# Mutations in a nanobody modelled against a CHC2 zinc finger protein

The target was a CHC2 zinc finger domain-containing protein from Mucilaginibacter.

Target sequence: MTILAGVITANFYMSVTSSNLVNLAAKYMILKESRRSLRGQCPFHEDAGESLMISPDKNIFKCFGCGKEGGPAEFKFAIEQLNKA

Starting nanobody, numbered sequentially: EVQLVESGGGLVRAGGSLRLSCAASLRGVDIDDAIMGWFRQDPGKEREFVAAIWWSDGSTSYPDSVKGRFTISKDNARNAVYLQMNNLKPEDTAVYYCAVDAYDLRLGRYSRYWGQGTQVTVSS

Folding the sequences together gives this model.
Amino acid sequence: MTILAGVITANFYMSVTSSNLVNLAAKYMILKESRRSLRGQCPFHEDAGESLMISPDKNIFKCFGCGKEGGPAEFKFAIEQLNKA
Amino acid sequence: EVQLVESGGGLVRAGGSLRLSCAASLRGVDIDDAIMGWFRQDPGKEREFVAAIWWSDGSTSYPDSVKGRFTISKDNARNAVYLQMNNLKPEDTAVYYCAVDAYDLRLGRYSRYWGQGTQVTVSS
């Protein structure tokens, strides 16, 4: 049995809103549950660990390593900067 | 209010060890979401991430440059974070800063707080 790497592929036909940071971030990173937050390897810098935190209740992210932070708009903006090569 | 005070820096020969401590006062933040850690900075360079520990469950993170040599730990009862640095090299010479990211209940946002720094010097 292969364990999928925690990718949320939940195909939300329910009210999938692009303003939900968890749903947005799950498109770009593997998220792991921890107590009251989600964690993952930050896509915005070379992260050897799980430096990025998402608070579902507050709908925000923050990376301890590189310092990027914000809500869904900020996350999307940061992703778009990575894709502009 | 959040206050962080580092100690334990000093001069050590290459191959030696040091243990840094960070005493924290974590008033006014939501500790459940807090992550604490260490950065270091050479003169004229940006601060470099060194180690992090999640306050709630003790999960840790390190860059490759220190992995296997440095260990971060915490003591929730003392509100303290420690950095054990082994097999030190001259390139580890820097000012080491304690930091915490936590949700500030008064400001309503995640904020970063820094200590004053402690000098670590590794001689050949």

Binding was never measured, and every structure and outcome described here is a computational prediction.

## Step 1: D57E and D101S

Engineered into the starting design, D57E and D101S were predicted to loosen binding greatly, leaving no reliable pose. The binder's Asp57, in CDR2, had formed a hydrogen bond to target Ser34 and a salt bridge to Arg39, while its Asp101, in CDR3, had rested against target Lys62 and Phe64. Glutamate keeps the charge but extends it, and serine fills less space; either could have been responsible.

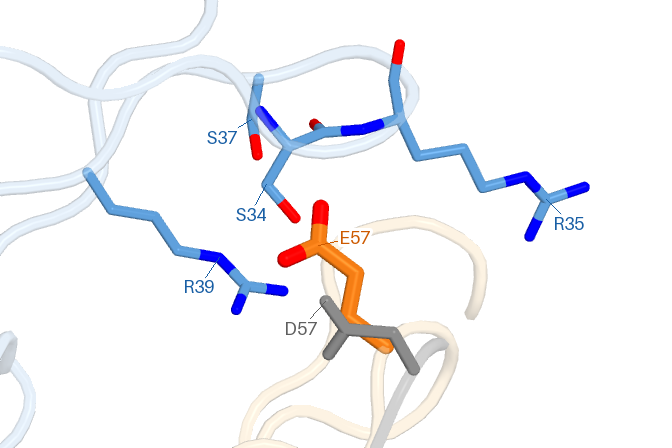
D57E laid onto the earlier pose near target Ser34 and Arg39, with the old side chain gray, the new one orange and target residues blue. In every panel, a dashed line is a polar contact in that particular model; the description keeps to bonds found in a majority of the models.

## Step 2: D32Q and D33I

With D32Q and D33I, the binder's expected engagement was impaired, and its placement became uncertain. In CDR1, Asp32 had formed salt bridges with target Arg35 and Arg36, and Asp33 with target Lys58. Removing negative charge from this basic surface was a plausible cause.

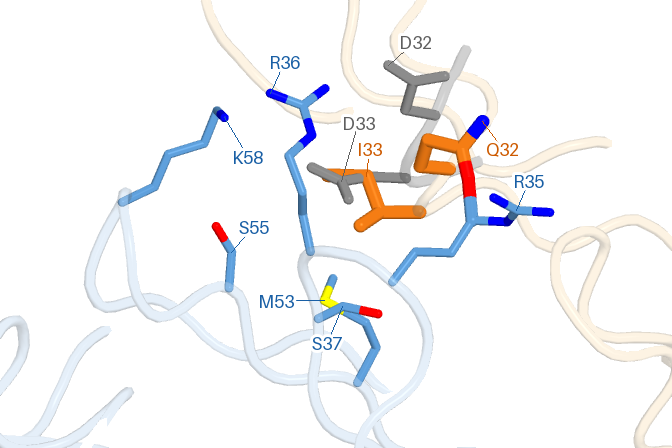
D32Q and D33I near target Arg35, Arg36 and Lys58.

## Step 3: S61G and D101Y

When S61G and D101Y were tried, binding dropped sharply in the model, which found no dependable pose. The binder's Ser61, in CDR2, had only grazed the target loop around Gly49. Tyrosine at 101 may have crowded target Lys62 and Phe64, although added flexibility from the glycine could also have mattered.

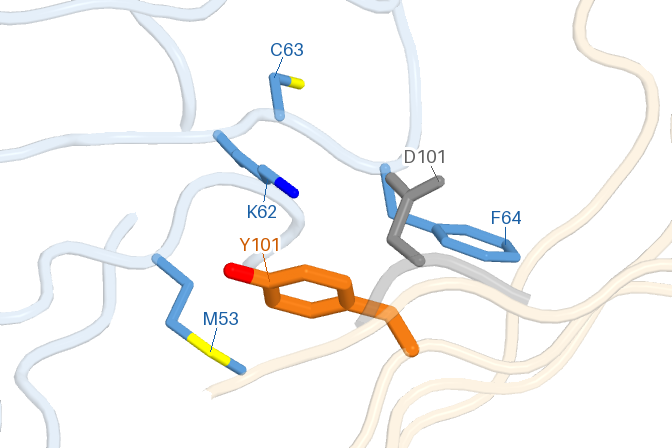
D101Y near target Met53, Lys62 and Phe64.

## Step 4: D101F

Introduced alone, D101F was predicted to weaken binding severely. No trustworthy complex emerged, even though the binder's Asp101 had adjoined an aromatic partner, target Phe64. A rigid, nonpolar ring apparently suited this space beside target Lys62 poorly.

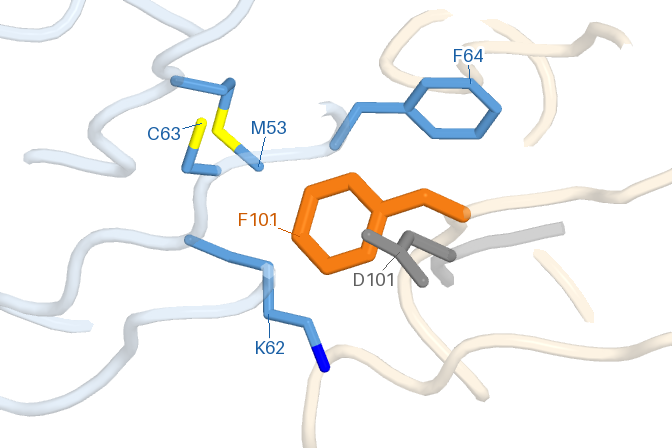
D101F near target Lys62 and Phe64.

## Step 5: D33L, I35N, D101E and R112K

Once the binder took on D33L, I35N, D101E and R112K, its modelled engagement was greatly impaired, with no settled pose. Leucine could not keep Asp33's salt bridge to target Lys58. The binder's Ile35 (CDR1), Asp101 and Arg112 (CDR3) had all touched target Phe64, with Arg112 also hydrogen-bonding to its backbone. Retaining the charges at 101 and 112 was not enough in this combination.

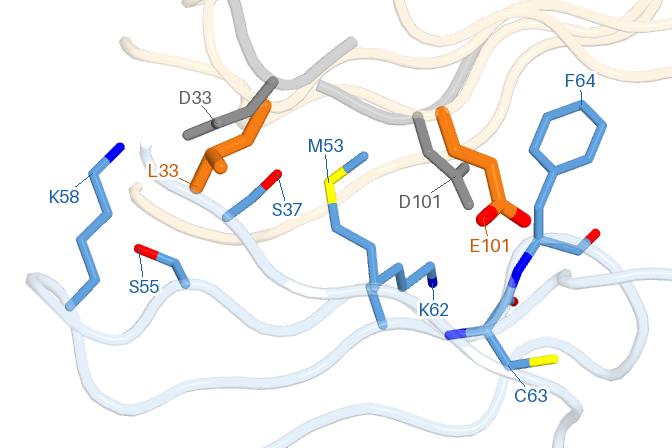
D33L and D101E near target Lys58, Lys62 and Phe64.

## Step 6: I35W, S59T, D101N and R112L

A trial of I35W, S59T, D101N and R112L sent predicted binding steeply down and left the pose unresolved. The binder's Ser59, in CDR2, had merely brushed target Arg39, but the other mutations again altered the surroundings of target Phe64. Tryptophan added bulk, asparagine removed a charge, and leucine could not supply Arg112's hydrogen bond.

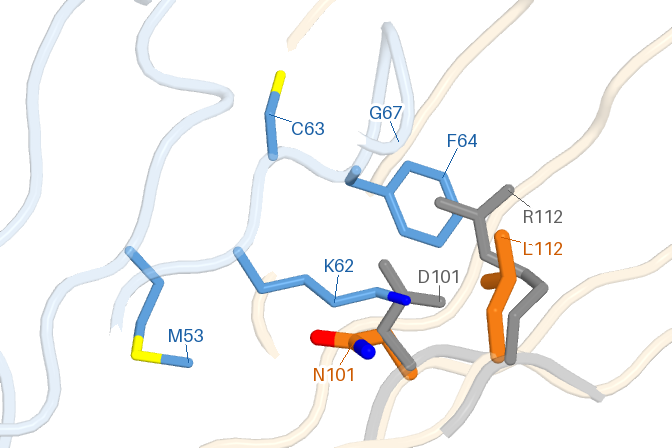
D101N and R112L laid onto the earlier pose near target Lys62 and Phe64.

## Step 7: I35R, W54Q, S59A and D101Q

Built into the starting design, I35R, W54Q, S59A and D101Q tightened predicted binding, and this variant became the running best. The binder's new Arg35 kept isoleucine's contact with target Phe64 and added a hydrogen bond to the Gly49 backbone, despite approaching the like-charged target Arg39. Its Gln101 retained the contacts with target Lys62 and Phe64.

In CDR2, Trp54 had lain against target Arg39 and Met53 and hydrogen-bonded to the Glu50 backbone, whereas Gln54 only skimmed target Ser34 and Arg39. Ala59 remained peripheral. Long, flexible polar side chains may have fitted well around target Phe64, but no single mutation could be credited.

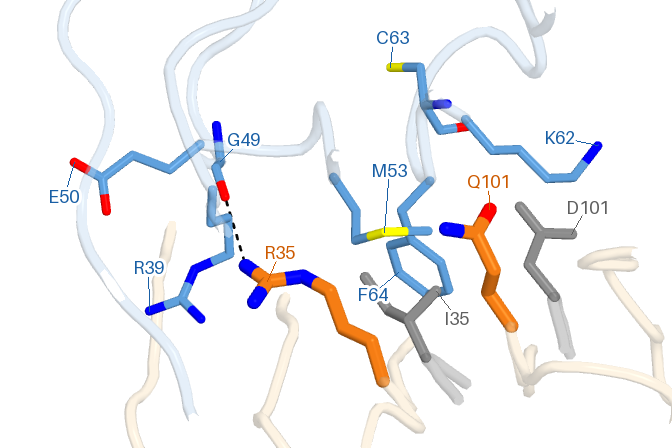
I35R and D101Q near target Arg39, Gly49, Lys62 and Phe64.

## Step 8: D30Y, G37V, A99Y and Y110D

With D30Y, G37V, A99Y and Y110D, engagement was expected to be much poorer, and no credible pose remained. The binder lost the CDR1 aspartate that had paired with target Arg36, and the CDR3 ring that had covered target Met53, Ser55, Ile60 and Lys62. Enlarging the binder's Gly37 and Ala99 may also have crowded neighbouring target Phe64.

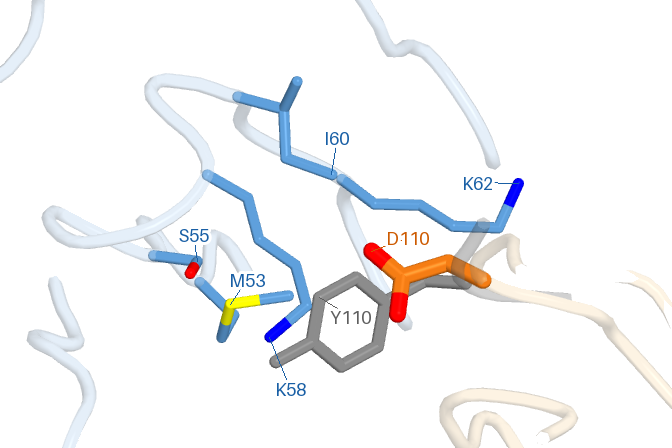
Y110D laid onto the earlier pose near target Met53, Ser55, Ile60 and Lys62.

## Step 9: Q54R, D57L, S61N and Y103W

When Q54R, D57L, S61N and Y103W were tried, computed binding fell heavily and the binder could not be placed reliably. Its Gln54 and Asp57 had made only glancing contacts, its Ser61 had hydrogen-bonded to the target's Gly49 backbone, and its Tyr103, in CDR3, had leaned on target Lys58. Making CDR2 more positive near target Arg39 was one possible liability.

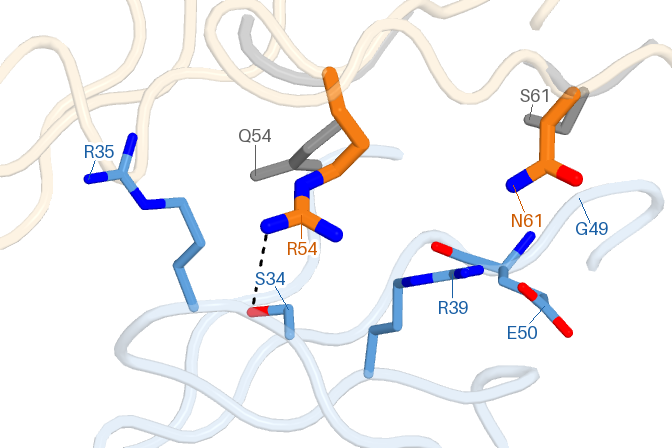
Q54R and S61N near target Ser34, Arg39 and Gly49.

## Step 10: I31F and Y110F

Engineered into the running best, I31F and Y110F strengthened predicted binding and were carried forward. Binder position 31, in CDR1, had no persistent target contact before or after. Phe110 kept tyrosine's partners and also reached target Ile54 and Phe61, suggesting that the ring settled more fully onto these strands without its hydroxyl, though an indirect effect of Phe31 remained possible. Elsewhere, the binder's Asp33 gained hydrogen bonds to target Ser34 and the Ser37 backbone, while its Ser61 lost the bond to target Gly49.

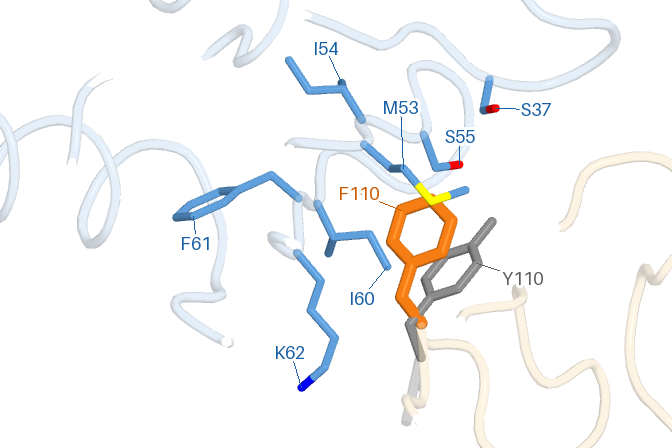
Y110F near target Met53, Ile54, Ser55, Ile60, Phe61 and Lys62.

## Step 11: R112Q

When the binder took on R112Q, its predicted engagement was severely impaired, with no reliable pose. Arg112 had lain against target Phe64 and hydrogen-bonded to the backbone of target Phe64 and Gly65. Glutamine can also donate hydrogen bonds, but probably lacked the reach and broad, charged guanidinium group that suited this loop.

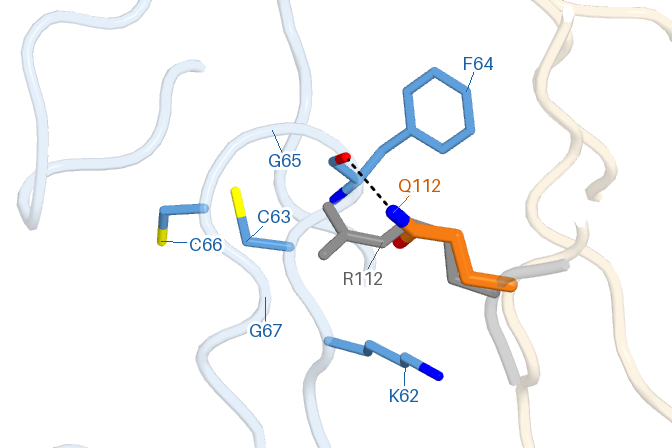
R112Q near target Phe64 and Gly65.

## Step 12: S61D

On trying S61D, the model indicated a rise in binding, and the mutation joined the running best. The binder's Ser61 had only lightly touched target Ala48, Gly49 and Glu50. Asp61 sat against Gly49 and hydrogen-bonded to the Glu50 backbone, a gain that apparently outweighed the proximity of Glu50's own negative charge.

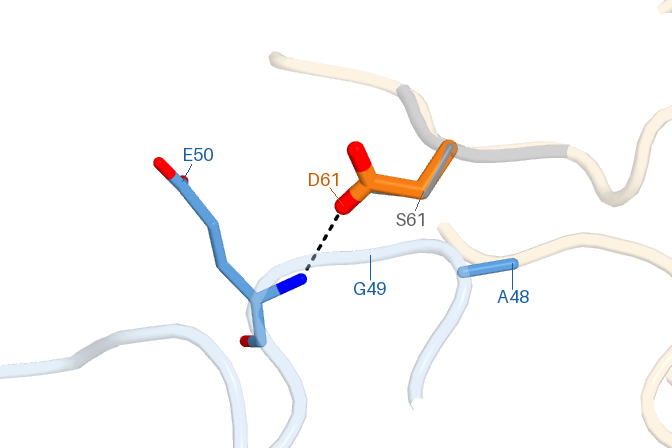
S61D near target Ala48, Gly49 and Glu50.

## Step 13: D30T

Placed in the running best, D30T was predicted to loosen binding markedly and left the pose in doubt. The binder's Asp30 had formed a salt bridge with target Arg36, which neutral threonine cannot do. As nothing else changed, this pairing appeared to be an important anchor.

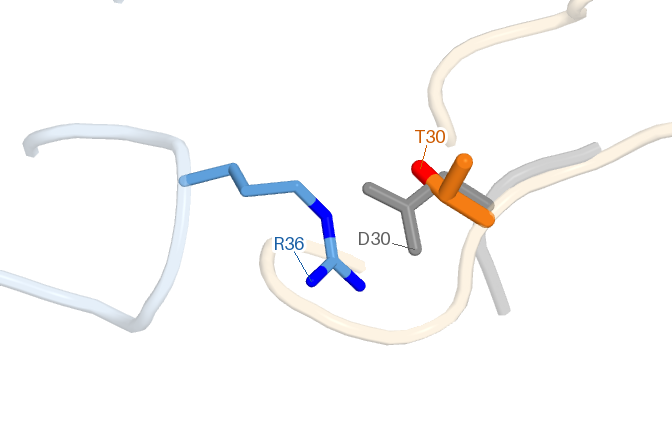
D30T laid onto the earlier pose near target Arg36.

## Step 14: G28T, R35F, D61S and Q101N

With G28T, R35F, D61S and Q101N, modelled engagement was far weaker, and no convincing complex formed. The binder's Gly28, in CDR1, had no lasting target contact. Its Arg35 and Asp61, however, had both hydrogen-bonded to the target's Glu50 backbone, and its Gln101 to the Lys62 backbone. Phenylalanine offers no side-chain hydrogen bond, and the shorter serine and asparagine may have fallen out of range.

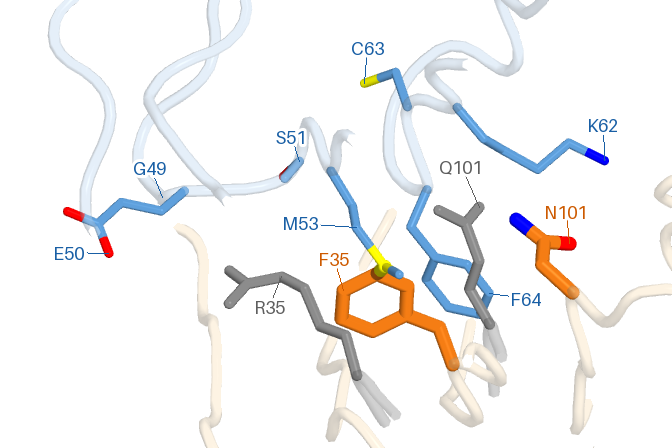
R35F and Q101N near target Glu50, Ser51, Lys62 and Phe64.

## Step 15: A59S and R106T

When A59S and R106T were tried, predicted binding held about steady, and the running best was retained. The binder's Ser59 formed a hydrogen bond with target Arg39, which alanine had only grazed, while position 106 in CDR3 lacked stable target contacts either way. The contacts did not explain why the added bond brought no net gain.

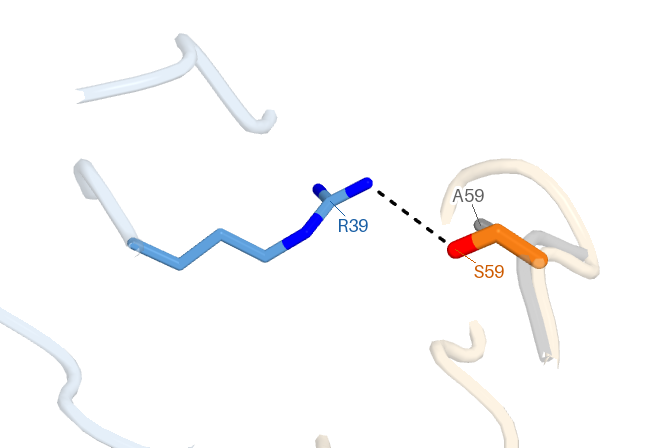
A59S near target Arg39.

## Step 16: Q54W, A99Y, F110V and S111Y

Added to the running best, Q54W, A99Y, F110V and S111Y greatly weakened predicted binding and left no secure pose. Tryptophan displaced a binder glutamine that by then hydrogen-bonded to target Ser34, and valine was probably too small to cover Phe110's broad patch. Tyrosines at binder positions 99 and 111 added bulk beside target Phe64 and Lys62, respectively.

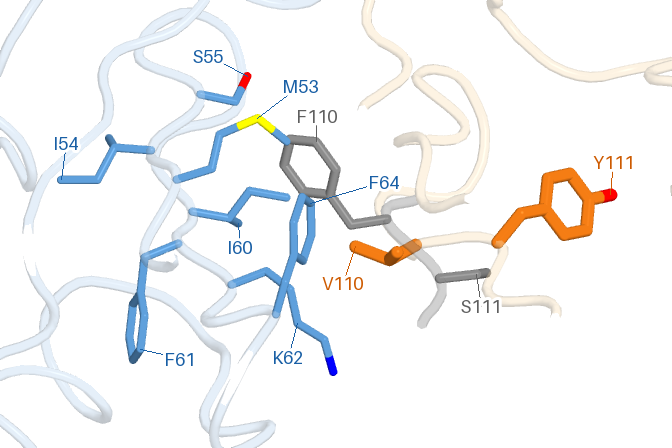
F110V and S111Y near target Met53, Ile60, Lys62 and Phe64.

## Step 17: D32E, A99N, Q101S and R112T

Once the binder carried D32E, A99N, Q101S and R112T, its expected engagement was much reduced and its pose undefined. Glutamate lengthened the side chain touching target Arg35, while the other mutations all bordered target Phe64. Shortening the binder's Gln101 and Arg112 probably forfeited their hydrogen bonds to the target backbone, consistent with the loss predicted for R112Q alone.

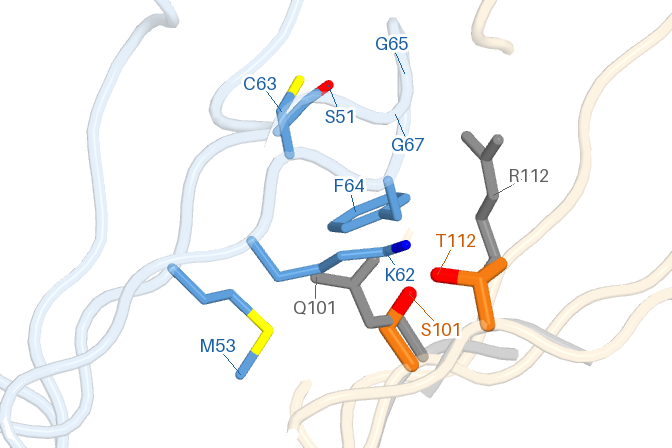
Q101S and R112T near target Lys62, Phe64 and Gly65.

## The final design and the target's preferences

The best design was that of step 12, which combined I31F, I35R, W54Q, S59A, S61D, D101Q and Y110F. It was predicted to bind far better than the starting nanobody, with a confidently modelled interface.

Final sequence: EVQLVESGGGLVRAGGSLRLSCAASLRGVDFDDARMGWFRQDPGKEREFVAAIQWSDGATDYPDSVKGRFTISKDNARNAVYLQMNNLKPEDTAVYYCAVQAYDLRLGRFSRYWGQGTQVTVSS

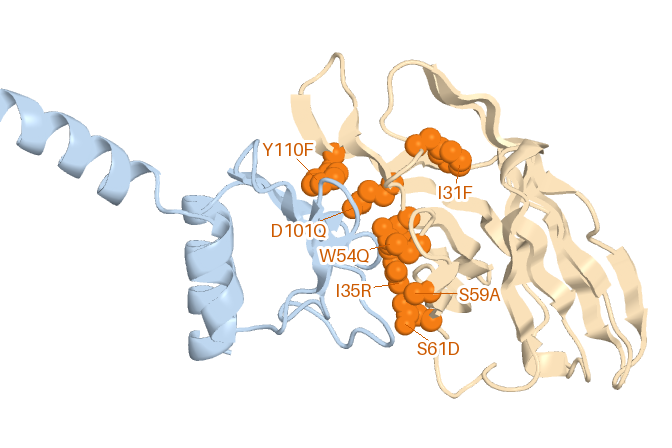
The final complex, with the target pale blue, the binder pale orange and side chains that differ from the start as orange spheres.

The predictions favored a close enclosure of target Phe64 by the binder's Arg35, Ala52, Ala99, Gln101, Arg112 and framework Phe39. The long polar side chains in this group also hydrogen-bonded to the target backbone. Arginine at 112 had direct support from a single mutation, whereas arginine at 35 and glutamine at 101 were favored only as part of a combination. Nearby, the target's strands around Met53 and Ile60 suited an aromatic ring at binder position 110, apparently phenylalanine in preference to tyrosine.

At the edges, the predictions favored aspartate at binder position 30, facing target Arg36, and at 61, reaching the target's Glu50 backbone. The binder's Asp32, Asp33 and Asp57 also lined the polar, basic surface running from target Ser34 to Arg39, although none was tested alone.

The changes most clearly disfavored were neutralizing binder position 30, replacing the arginine at 112 and placing an aromatic ring at 101. Larger residues at 99 and small ones at 110 also warranted caution, though they appeared only alongside other mutations.